The target was the putative methyltransferase YcgJ from Cyanophyceae, possibly a single domain of it. The binder was a 71-residue minibinder with three helices.

Target sequence: MTALLAELAGETNKSALLDLGCGTGSFLAQAAASGFSRTCGIDASPKMVETAQNTAPEAELQVGNFAHLPWPAASFDNVTTMEAIYYCPEPLAALKEVARVLKTGGRFDLVIDYYQDSSGTSSWPEGLGFEITSLSATQWVDLLAQAGLEKISNRRIIRPQQEADPASWKPSVWFPTEDSYLAYLEDGALWLTGYLPSSVPNQ

Starting binder: ELSEEDKEKKEELDEILDELIEGALKDPNFGKMSDEAKEKFEKAKELVKKIKKFNEEYYSVLAWLFRKIYL

Modelled complex:
């Protein structure tokens, strides 16, 4: 969250932003404080949207899924998703909706802790108790490209020392071994960025 | 529609989630300091499995709480 917000806050054109899987609305509130003039969020959980209404009172919030975004084509300069897209059962459909709602030249950012290349997270589906999308970084990149995004960058976010303490590990279904926890810390979060090219039809 | 039994489970689930959300918002160390929070989270997961008709509406909040309680 912090690294993405810092990069977006430095943009000269901060206008319309949509956050997919907005959760409690913390990111939307920070985006508004950074100068985005229109902030929108969508989450499948009514509990999360209810919380987000309090956290980000200036945001336009919707309960819904990502495969049918309730905004017109070419509505947003930025679309973000953080720790949410792997819960989507049809990620390509969601990414095509992202491409539809982006303005030409618009930017999409995807940040996730759970992906196949982060071996320390392999037990997370069992811990959560429901199905989640398990793809490699390369497979996620391929989906962004299939949705029509271009200039796709692939980065990792290594967690700051103050947010993670390797010595605090205890066995759990989430990190059954110390090696799984250390691998999780070392691999970091996947951060993909892509852009909607000016030649892509918005309809 | 939900059966009466499923309505009761949904009410119990919503109460548990409201308590966990409130606690996690007030205290950044919420889950690390509370075995009670972990027990309530596991109860919430079991209730979501039993209410199959609407369980997808709870995945996002369960994932958010997982991060607050265990990470």
């Amino acid at each position: 969250m912090t690294a993405l917000l810092a990069e977006l806050a430095g943009e000269t054109n901060k206008s319309a932003l949509l956050d997919l899987g907005c959760g409690t609305g913390s990111f939307l509130a920070q985006a508004a404080a950074s100068g985005f003039s229109r902030t929108c969020g969508i989450d499948a959980s009514p509990k999360m949207v209810e919380t987000a209404q309090n956290t980000a009172p200036e945001a336009e919030l919707q309960v819904g899924n990502f495969a049918h975004l309730p905004w017109p084509a070419a509505s947003f300069d930025n679309v973000t998703t953080m720790e949410a897209i792997y819960y989507c059962p049809e990620p390509l459909a969601a990414l095509k909706e992202v491409a539809r709602v982006l303005k030409t030249g618009g930017r999409f950012d995807l940040v996730i802790d759970y992906y196949q290349d982060s071996s320390g997270t392999s037990s997370w589906p069992e811990g959560l108790g429901f199905e989640i999308t398990s793809l490699s970084a390369t497979q996620w990149v391929d989906l962004l490209a299939q949705a029509g995004l271009e200039k796709i960058s692939n980065r990792r976010i290594i967690r700051p020392q103050q947010e993670a303490d390797p010595a605090s590990w205890k066995p759990s279904v989430w990190f059954p071994t110390e090696d799984s926890y250390l691998a999780y810390l070392e691999d970091g979060a996947l951060w993909l960025t892509g852009y909607l090219p000016s030649s892509v039809p918005n309809q | 529609e939900l059966s009466e039994e499923d309505k009761e489970k949904k009410e119990e689930l919503d109460e548990i989630l409201d308590e966990l959300i409130e606690g996690a918002l007030k205290d950044p160390n919420f889950g690390k300091m509370s075995d009670e929070a972990k027990e309530k989270f596991e109860k919430a997961k079991e209730l979501v499995k039993k209410i199959k008709k609407f369980n997808e509406e709870y995945y996002s909040v369960l994932a958010w709480l997982f991060r607050k309680i265990y990470l």

The target's site included a stretch from Asp43 to Met48, the acids Glu83 and Asp113, and aromatic and aliphatic residues such as Tyr87, Trp124, Leu128, Phe130 and Trp174. All structures and binding effects described here were computed, not observed. Every swap was made in the binder, and each mutant was compared with the parent, the best design up to that point.

## Mutant 1

Lys50Glu and Lys53Ala changed residues with no lasting target contact, while Val61Pro replaced a helix 3 valine resting on target Met48. The mutant ranked level with the parent, which was retained. Pro61 met target Ser45 as well as Met48; the other two positions stayed out of contact.

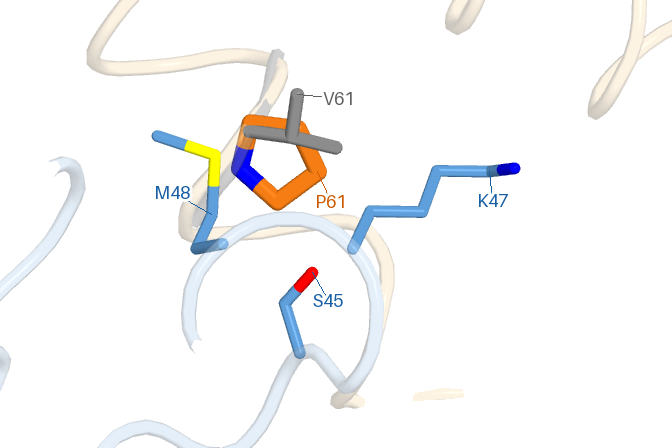
Val61Pro beside target Ser45, Lys47 and Met48, with the old side chain gray, the new one orange and target residues blue. Throughout, dashed lines are the polar contacts of just the one model drawn; the text counts only contacts that most of the models share.

## Mutant 2

Glu57, in helix 3, touched target Pro46 and hydrogen-bonded through its backbone to Ser45. Glu57Pro was predicted to be harmless and was not kept. The backbone bond survived while the Pro46 contact went, suggesting that the glutamate side chain contributed little.

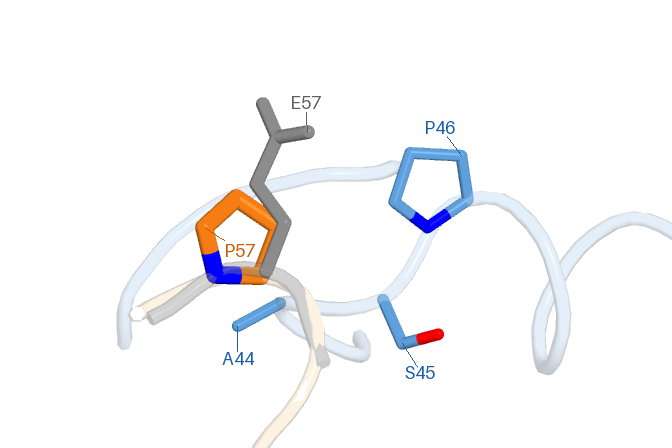
Glu57Pro with target Ala44, Ser45 and Pro46.

## Mutant 3

Lys38Glu and Asn55Phe, both at non-contacting positions, accompanied Val61Pro next to target Met48. Computed binding hardly moved, and the parent stayed. Pro61 again reached target Ser45, and neither Glu38 nor Phe55 found a partner.

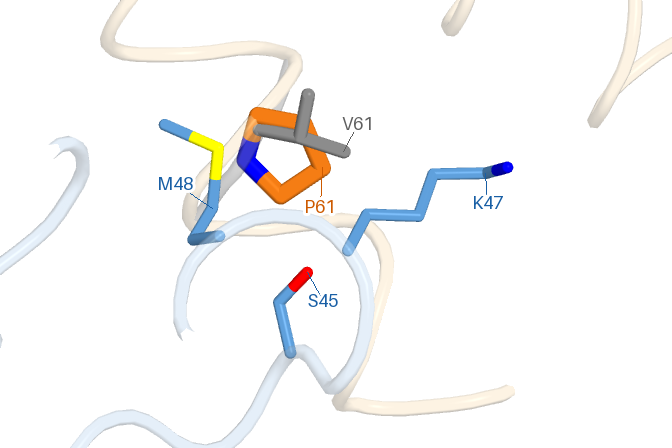
Val61Pro with target Ser45, Lys47 and Met48.

## Mutant 4

Trp64Asp, Phe66Ile and Arg67Phe altered helix 3. Trp64 had lain against target Thr24 and Met48, Phe66 against Trp124, Leu128 and Trp174, and Arg67 had formed salt bridges with Glu83 and Asp113. The mutant was predicted to bind far more weakly and was discarded. Asp64 lost target Thr24, Ile66 lost Trp124, and Phe67, though touching Glu83 and Trp124, could not pair with the acids. Lost packing and lost charge pairing could both have contributed.

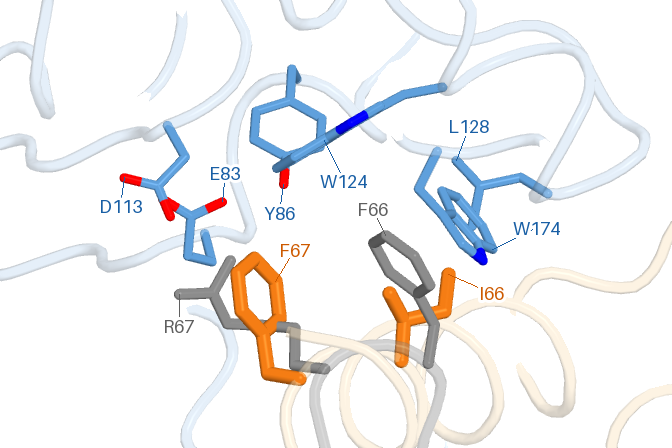
Arg67Phe and Phe66Ile with target Glu83, Tyr86, Asp113, Trp124, Leu128 and Trp174.

## Mutant 5

Glu57Asp, beside target Ser45 and Pro46, was combined with Phe66Tyr and Tyr70Gln, whose original rings both touched target Trp174. Computed binding went down sharply, so the parent remained. Asp57 lost target Pro46, Tyr66 traded Trp124 for Gly127 and Val173, and Gln70 still met Trp174. Binder Leu71 also lost target Trp124. Added polarity in this hydrophobic patch was a plausible cause, though no swap was isolated.

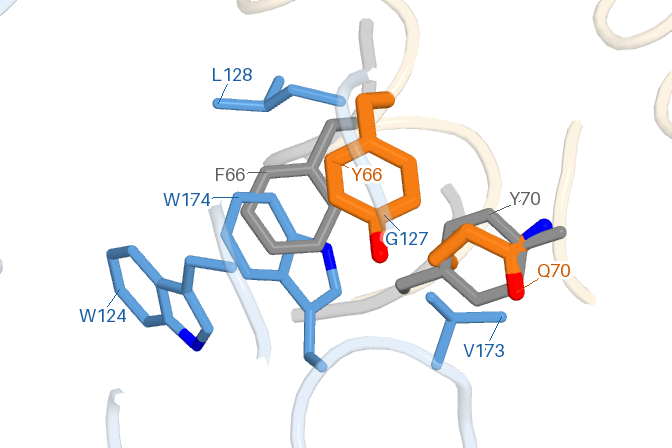
Phe66Tyr and Tyr70Gln with target Trp124, Gly127, Leu128, Val173 and Trp174.

## Mutant 6

Phe41Trp enlarged a helix 2 ring that leaned on target Trp174. The mutant was predicted to bind more tightly and became the parent. Trp41 reached target Leu128 as well as Trp174, so the larger indole probably covered more nonpolar surface.

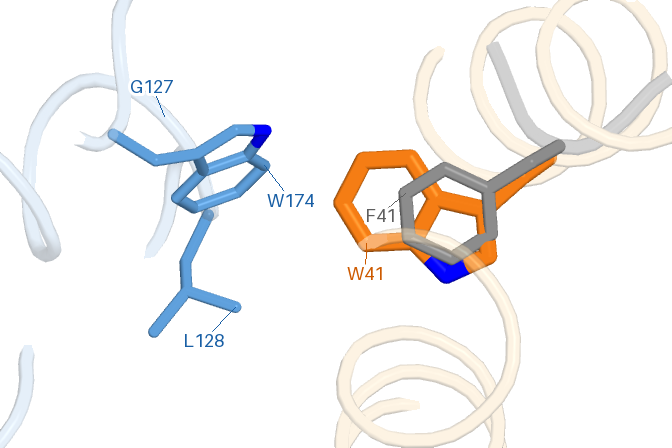
Phe41Trp with target Gly127, Leu128 and Trp174.

## Mutant 7

Leu25Ile changed a helix 1 contact with target Thr24 and Thr51, Glu57Arg one with Ala44 and Pro46, and Leu62Asp a glancing one with Phe130. The mutant ranked far worse and was dropped. It could not be placed reliably on the target, so no contacts explained the result. Putting a charge beside target Phe130 was one possible cost.

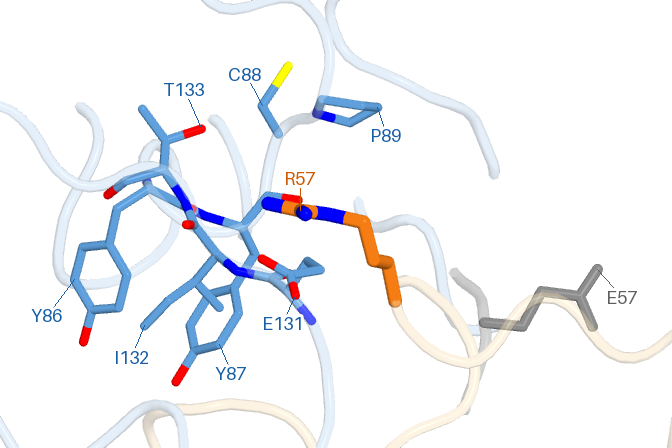
Glu57Arg, overlaid on the parent's pose, with target Tyr86, Tyr87, Cys88, Pro89, Glu131, Ile132 and Thr133.

## Mutant 8

Lys45Tyr replaced a helix 2 lysine that hydrogen-bonded to the backbone of target Gly127 and lay along Leu128. The swap was predicted to be very harmful and was rejected. Tyr45 bonded to the backbone of target Gly129 instead, while binder Trp41 lost target Leu128 and binder Lys49 lost Gly129. The rigid ring apparently fitted less well than a flexible lysine and disturbed its neighbors.

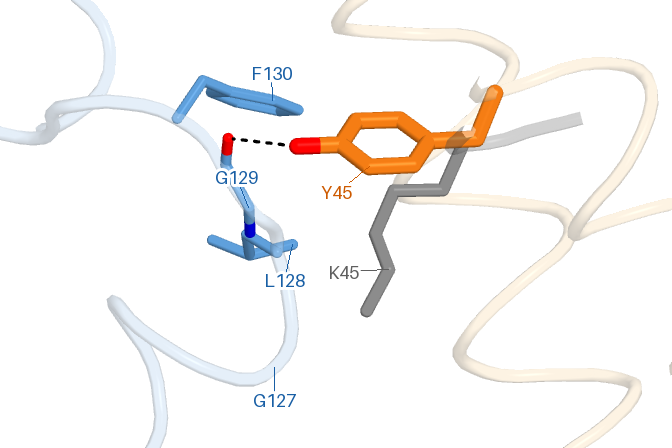
Lys45Tyr with target Gly127, Leu128, Gly129 and Phe130.

## Mutant 9

Ala63Glu lengthened a helix 3 residue touching target Tyr87. It ranked about the same and was not adopted. Glu63 kept that contact and hydrogen-bonded to target Tyr86, but sat near the like charge of Glu83. The two effects may have cancelled.

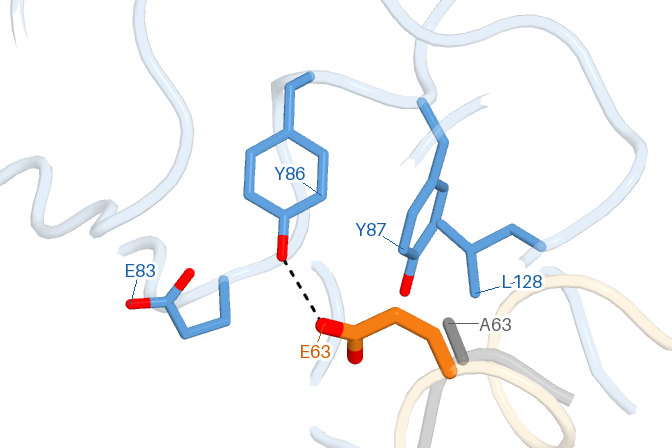
Ala63Glu with target Glu83, Tyr86, Tyr87 and Leu128.

## Mutant 10

Trp41Phe restored the smaller ring beside target Leu128 and Trp174, and Tyr59Arg replaced a helix 3 contact with Phe130. Computed binding went down, leaving the parent in place. Phe41 had no stable contact, whereas Arg59 kept target Phe130 and bonded to the Tyr87 backbone. Given mutant 6, losing the tryptophan probably explained at least part of the decline.

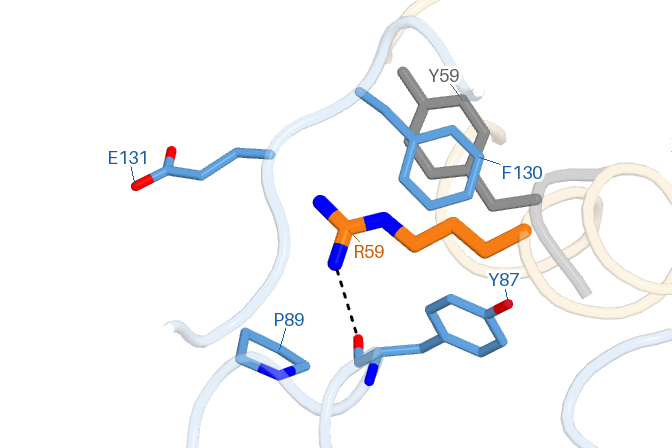
Tyr59Arg with target Tyr87, Pro89, Phe130 and Glu131.

## Mutant 11

Leu25Met, Val61Pro and Ala63Ile changed residues touching, respectively, target Thr24 and Thr51, Lys47 and Met48, and Tyr87. The mutant ranked higher and became the parent. Met25 kept the same partners, Pro61 met target Ser45 and Met48, and Ile63 extended across Tyr86, Tyr87, Leu128 and Phe130. Filling this hydrophobic space was the likeliest benefit, since mutants with Pro61 had earlier been neutral, but Ile63 was never tested alone.

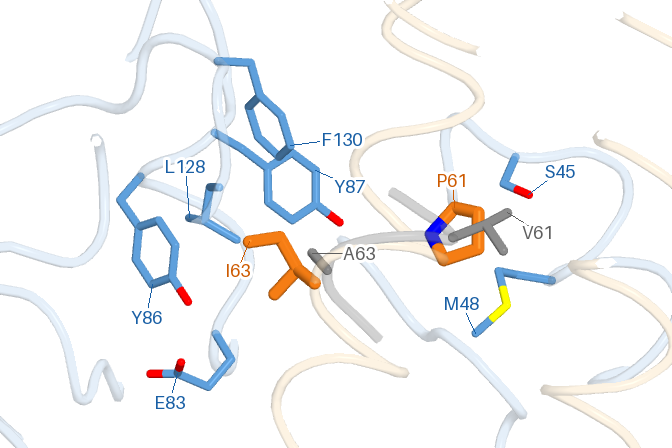
Ala63Ile and Val61Pro with target Ser45, Met48, Glu83, Tyr86, Tyr87, Leu128 and Phe130.

## Mutant 12

Glu56Asp, Tyr58Ser and Ser60Asp clustered early in helix 3. Glu56 had grazed target Ala44, Tyr58 had no regular partner, and Ser60 had hydrogen-bonded to target Asp43 and Tyr87. The mutant was predicted to bind much more weakly and was set aside. No dependable binding pose emerged. Repulsion between Asp60 and target Asp43 was a reasonable but unconfirmed explanation.

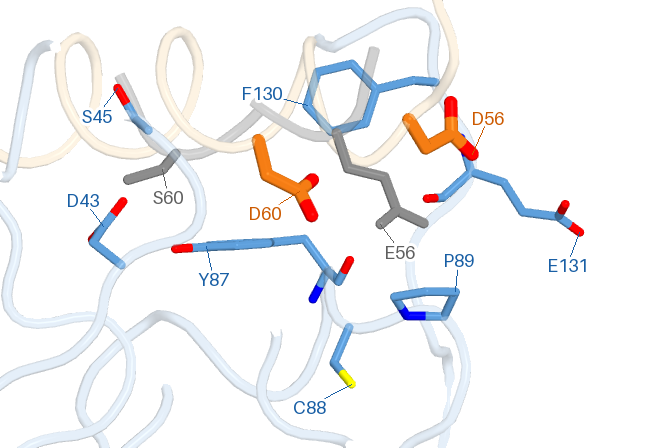
Ser60Asp and Glu56Asp, overlaid on the parent's pose, with target Asp43, Ser45, Tyr87, Cys88, Pro89, Phe130 and Glu131.

## Mutant 13

Asp18Ala replaced a helix 1 acid that formed a salt bridge with target Lys47. Computed binding was essentially unchanged, and Asp18 was retained. Ala18 only brushed the lysine, suggesting that this salt bridge added little.

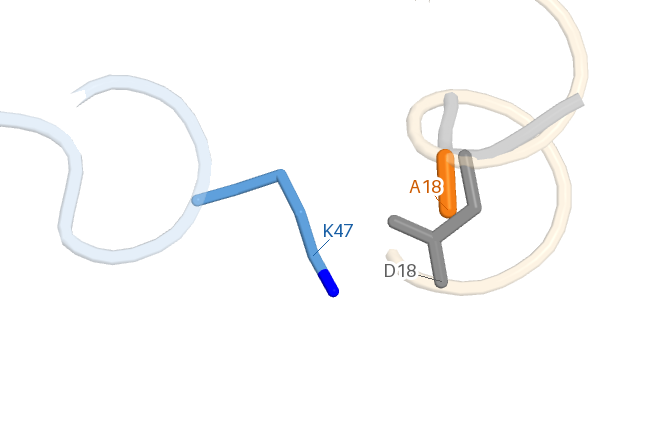
Asp18Ala with target Lys47.

## Mutant 14

Pro61Glu put an acid where proline had touched target Ser45 and Met48. The swap was predicted to be neutral and was not carried forward. Glu61 hydrogen-bonded to target Ser45 and touched Lys47 and Met48, but binder Glu57 lost its backbone bond to Ser45, perhaps offsetting the gain.

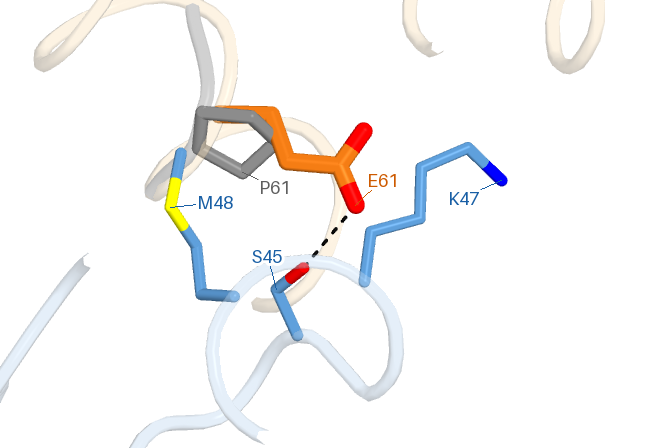
Pro61Glu with target Ser45, Lys47 and Met48.

## Mutant 15

Phe66Met replaced the ring lying among target Trp124, Leu128 and Trp174. The mutant ranked alongside the parent, which was kept. Met66 lost target Leu128 but held both tryptophans, so a flexible hydrophobic chain seemed able to stand in for the ring.

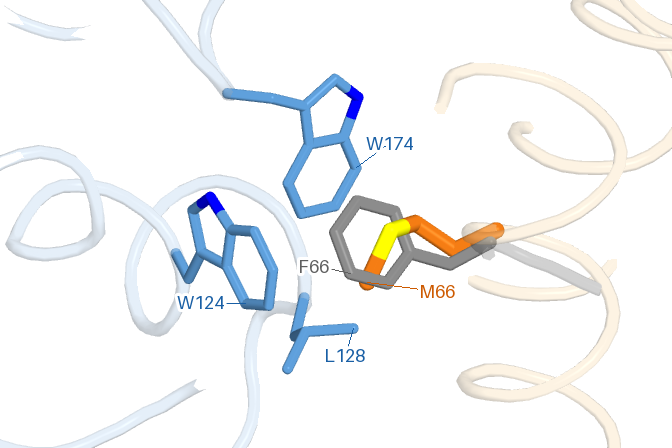
Phe66Met with target Trp124, Leu128 and Trp174.

## Mutant 16

Tyr59Leu changed a residue now touching target Tyr87 and Phe130. It was predicted to be harmless, and the parent stood. Leu59 kept both partners, implying that nonpolar contact sufficed here without a ring or hydroxyl.

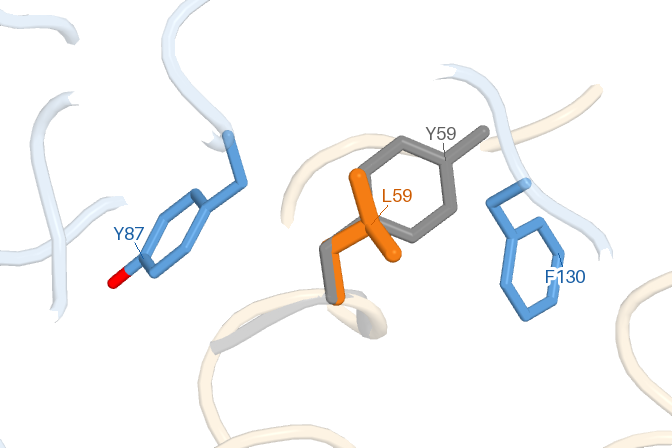
Tyr59Leu with target Tyr87 and Phe130.

## Mutant 17

Pro61Asp, beside target Ser45 and Met48, was paired with Tyr70Phe, against Trp174. Computed binding went up, and the mutant became the parent. Asp61 hydrogen-bonded to target Ser45 and touched Lys47, while Phe70 stayed on Trp174. An acid near the lysine or a less polar ring could have helped. The swaps were not separated, and Glu61 had bonded to the same serine without benefit.

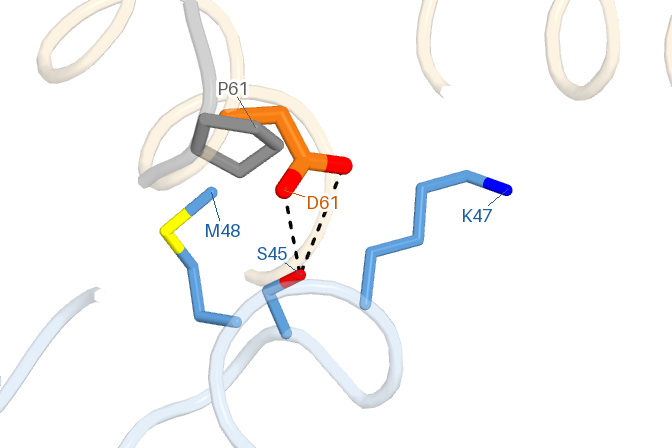
Pro61Asp with target Ser45, Lys47 and Met48.

## The resulting design

Mutant 17 was the best design overall. It carried Leu25Met, Phe41Trp, Val61Asp, Ala63Ile and Tyr70Phe, ranked far better than the starting binder, and had a confidently predicted interface.

Final binder: ELSEEDKEKKEELDEILDELIEGAMKDPNFGKMSDEAKEKWEKAKELVKKIKKFNEEYYSDLIWLFRKIFL

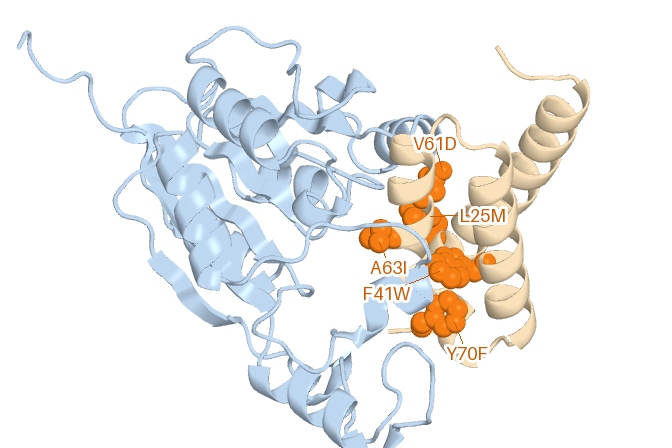
The final complex, with the target pale blue, the binder pale orange and side chains that differ from the start as orange spheres.

## What the target wants

The predictions favored hydrophobic coverage of target Trp124, Leu128 and Trp174, using binder Trp41, phenylalanine or methionine at 66, and an aromatic ring at 70. Trp41 was the only gain traced to a single swap. Around target Tyr87 and Phe130, they favored designs with Ile63 and accepted tyrosine or leucine at 59.

They also favored keeping binder Lys45 at the target's Gly127 backbone, where tyrosine was very harmful. Binder Ser60 by target Asp43, Trp64 on Thr24 and Met48, and Arg67 between Glu83 and Asp113 appeared worth preserving, although each was changed only alongside other swaps. Binder position 61 accepted varied side chains, with aspartate in the best design, and the Asp18 salt bridge seemed dispensable. The combinations to avoid included acids at binder positions 60, 62 or 64, or added polarity at 66 and 70.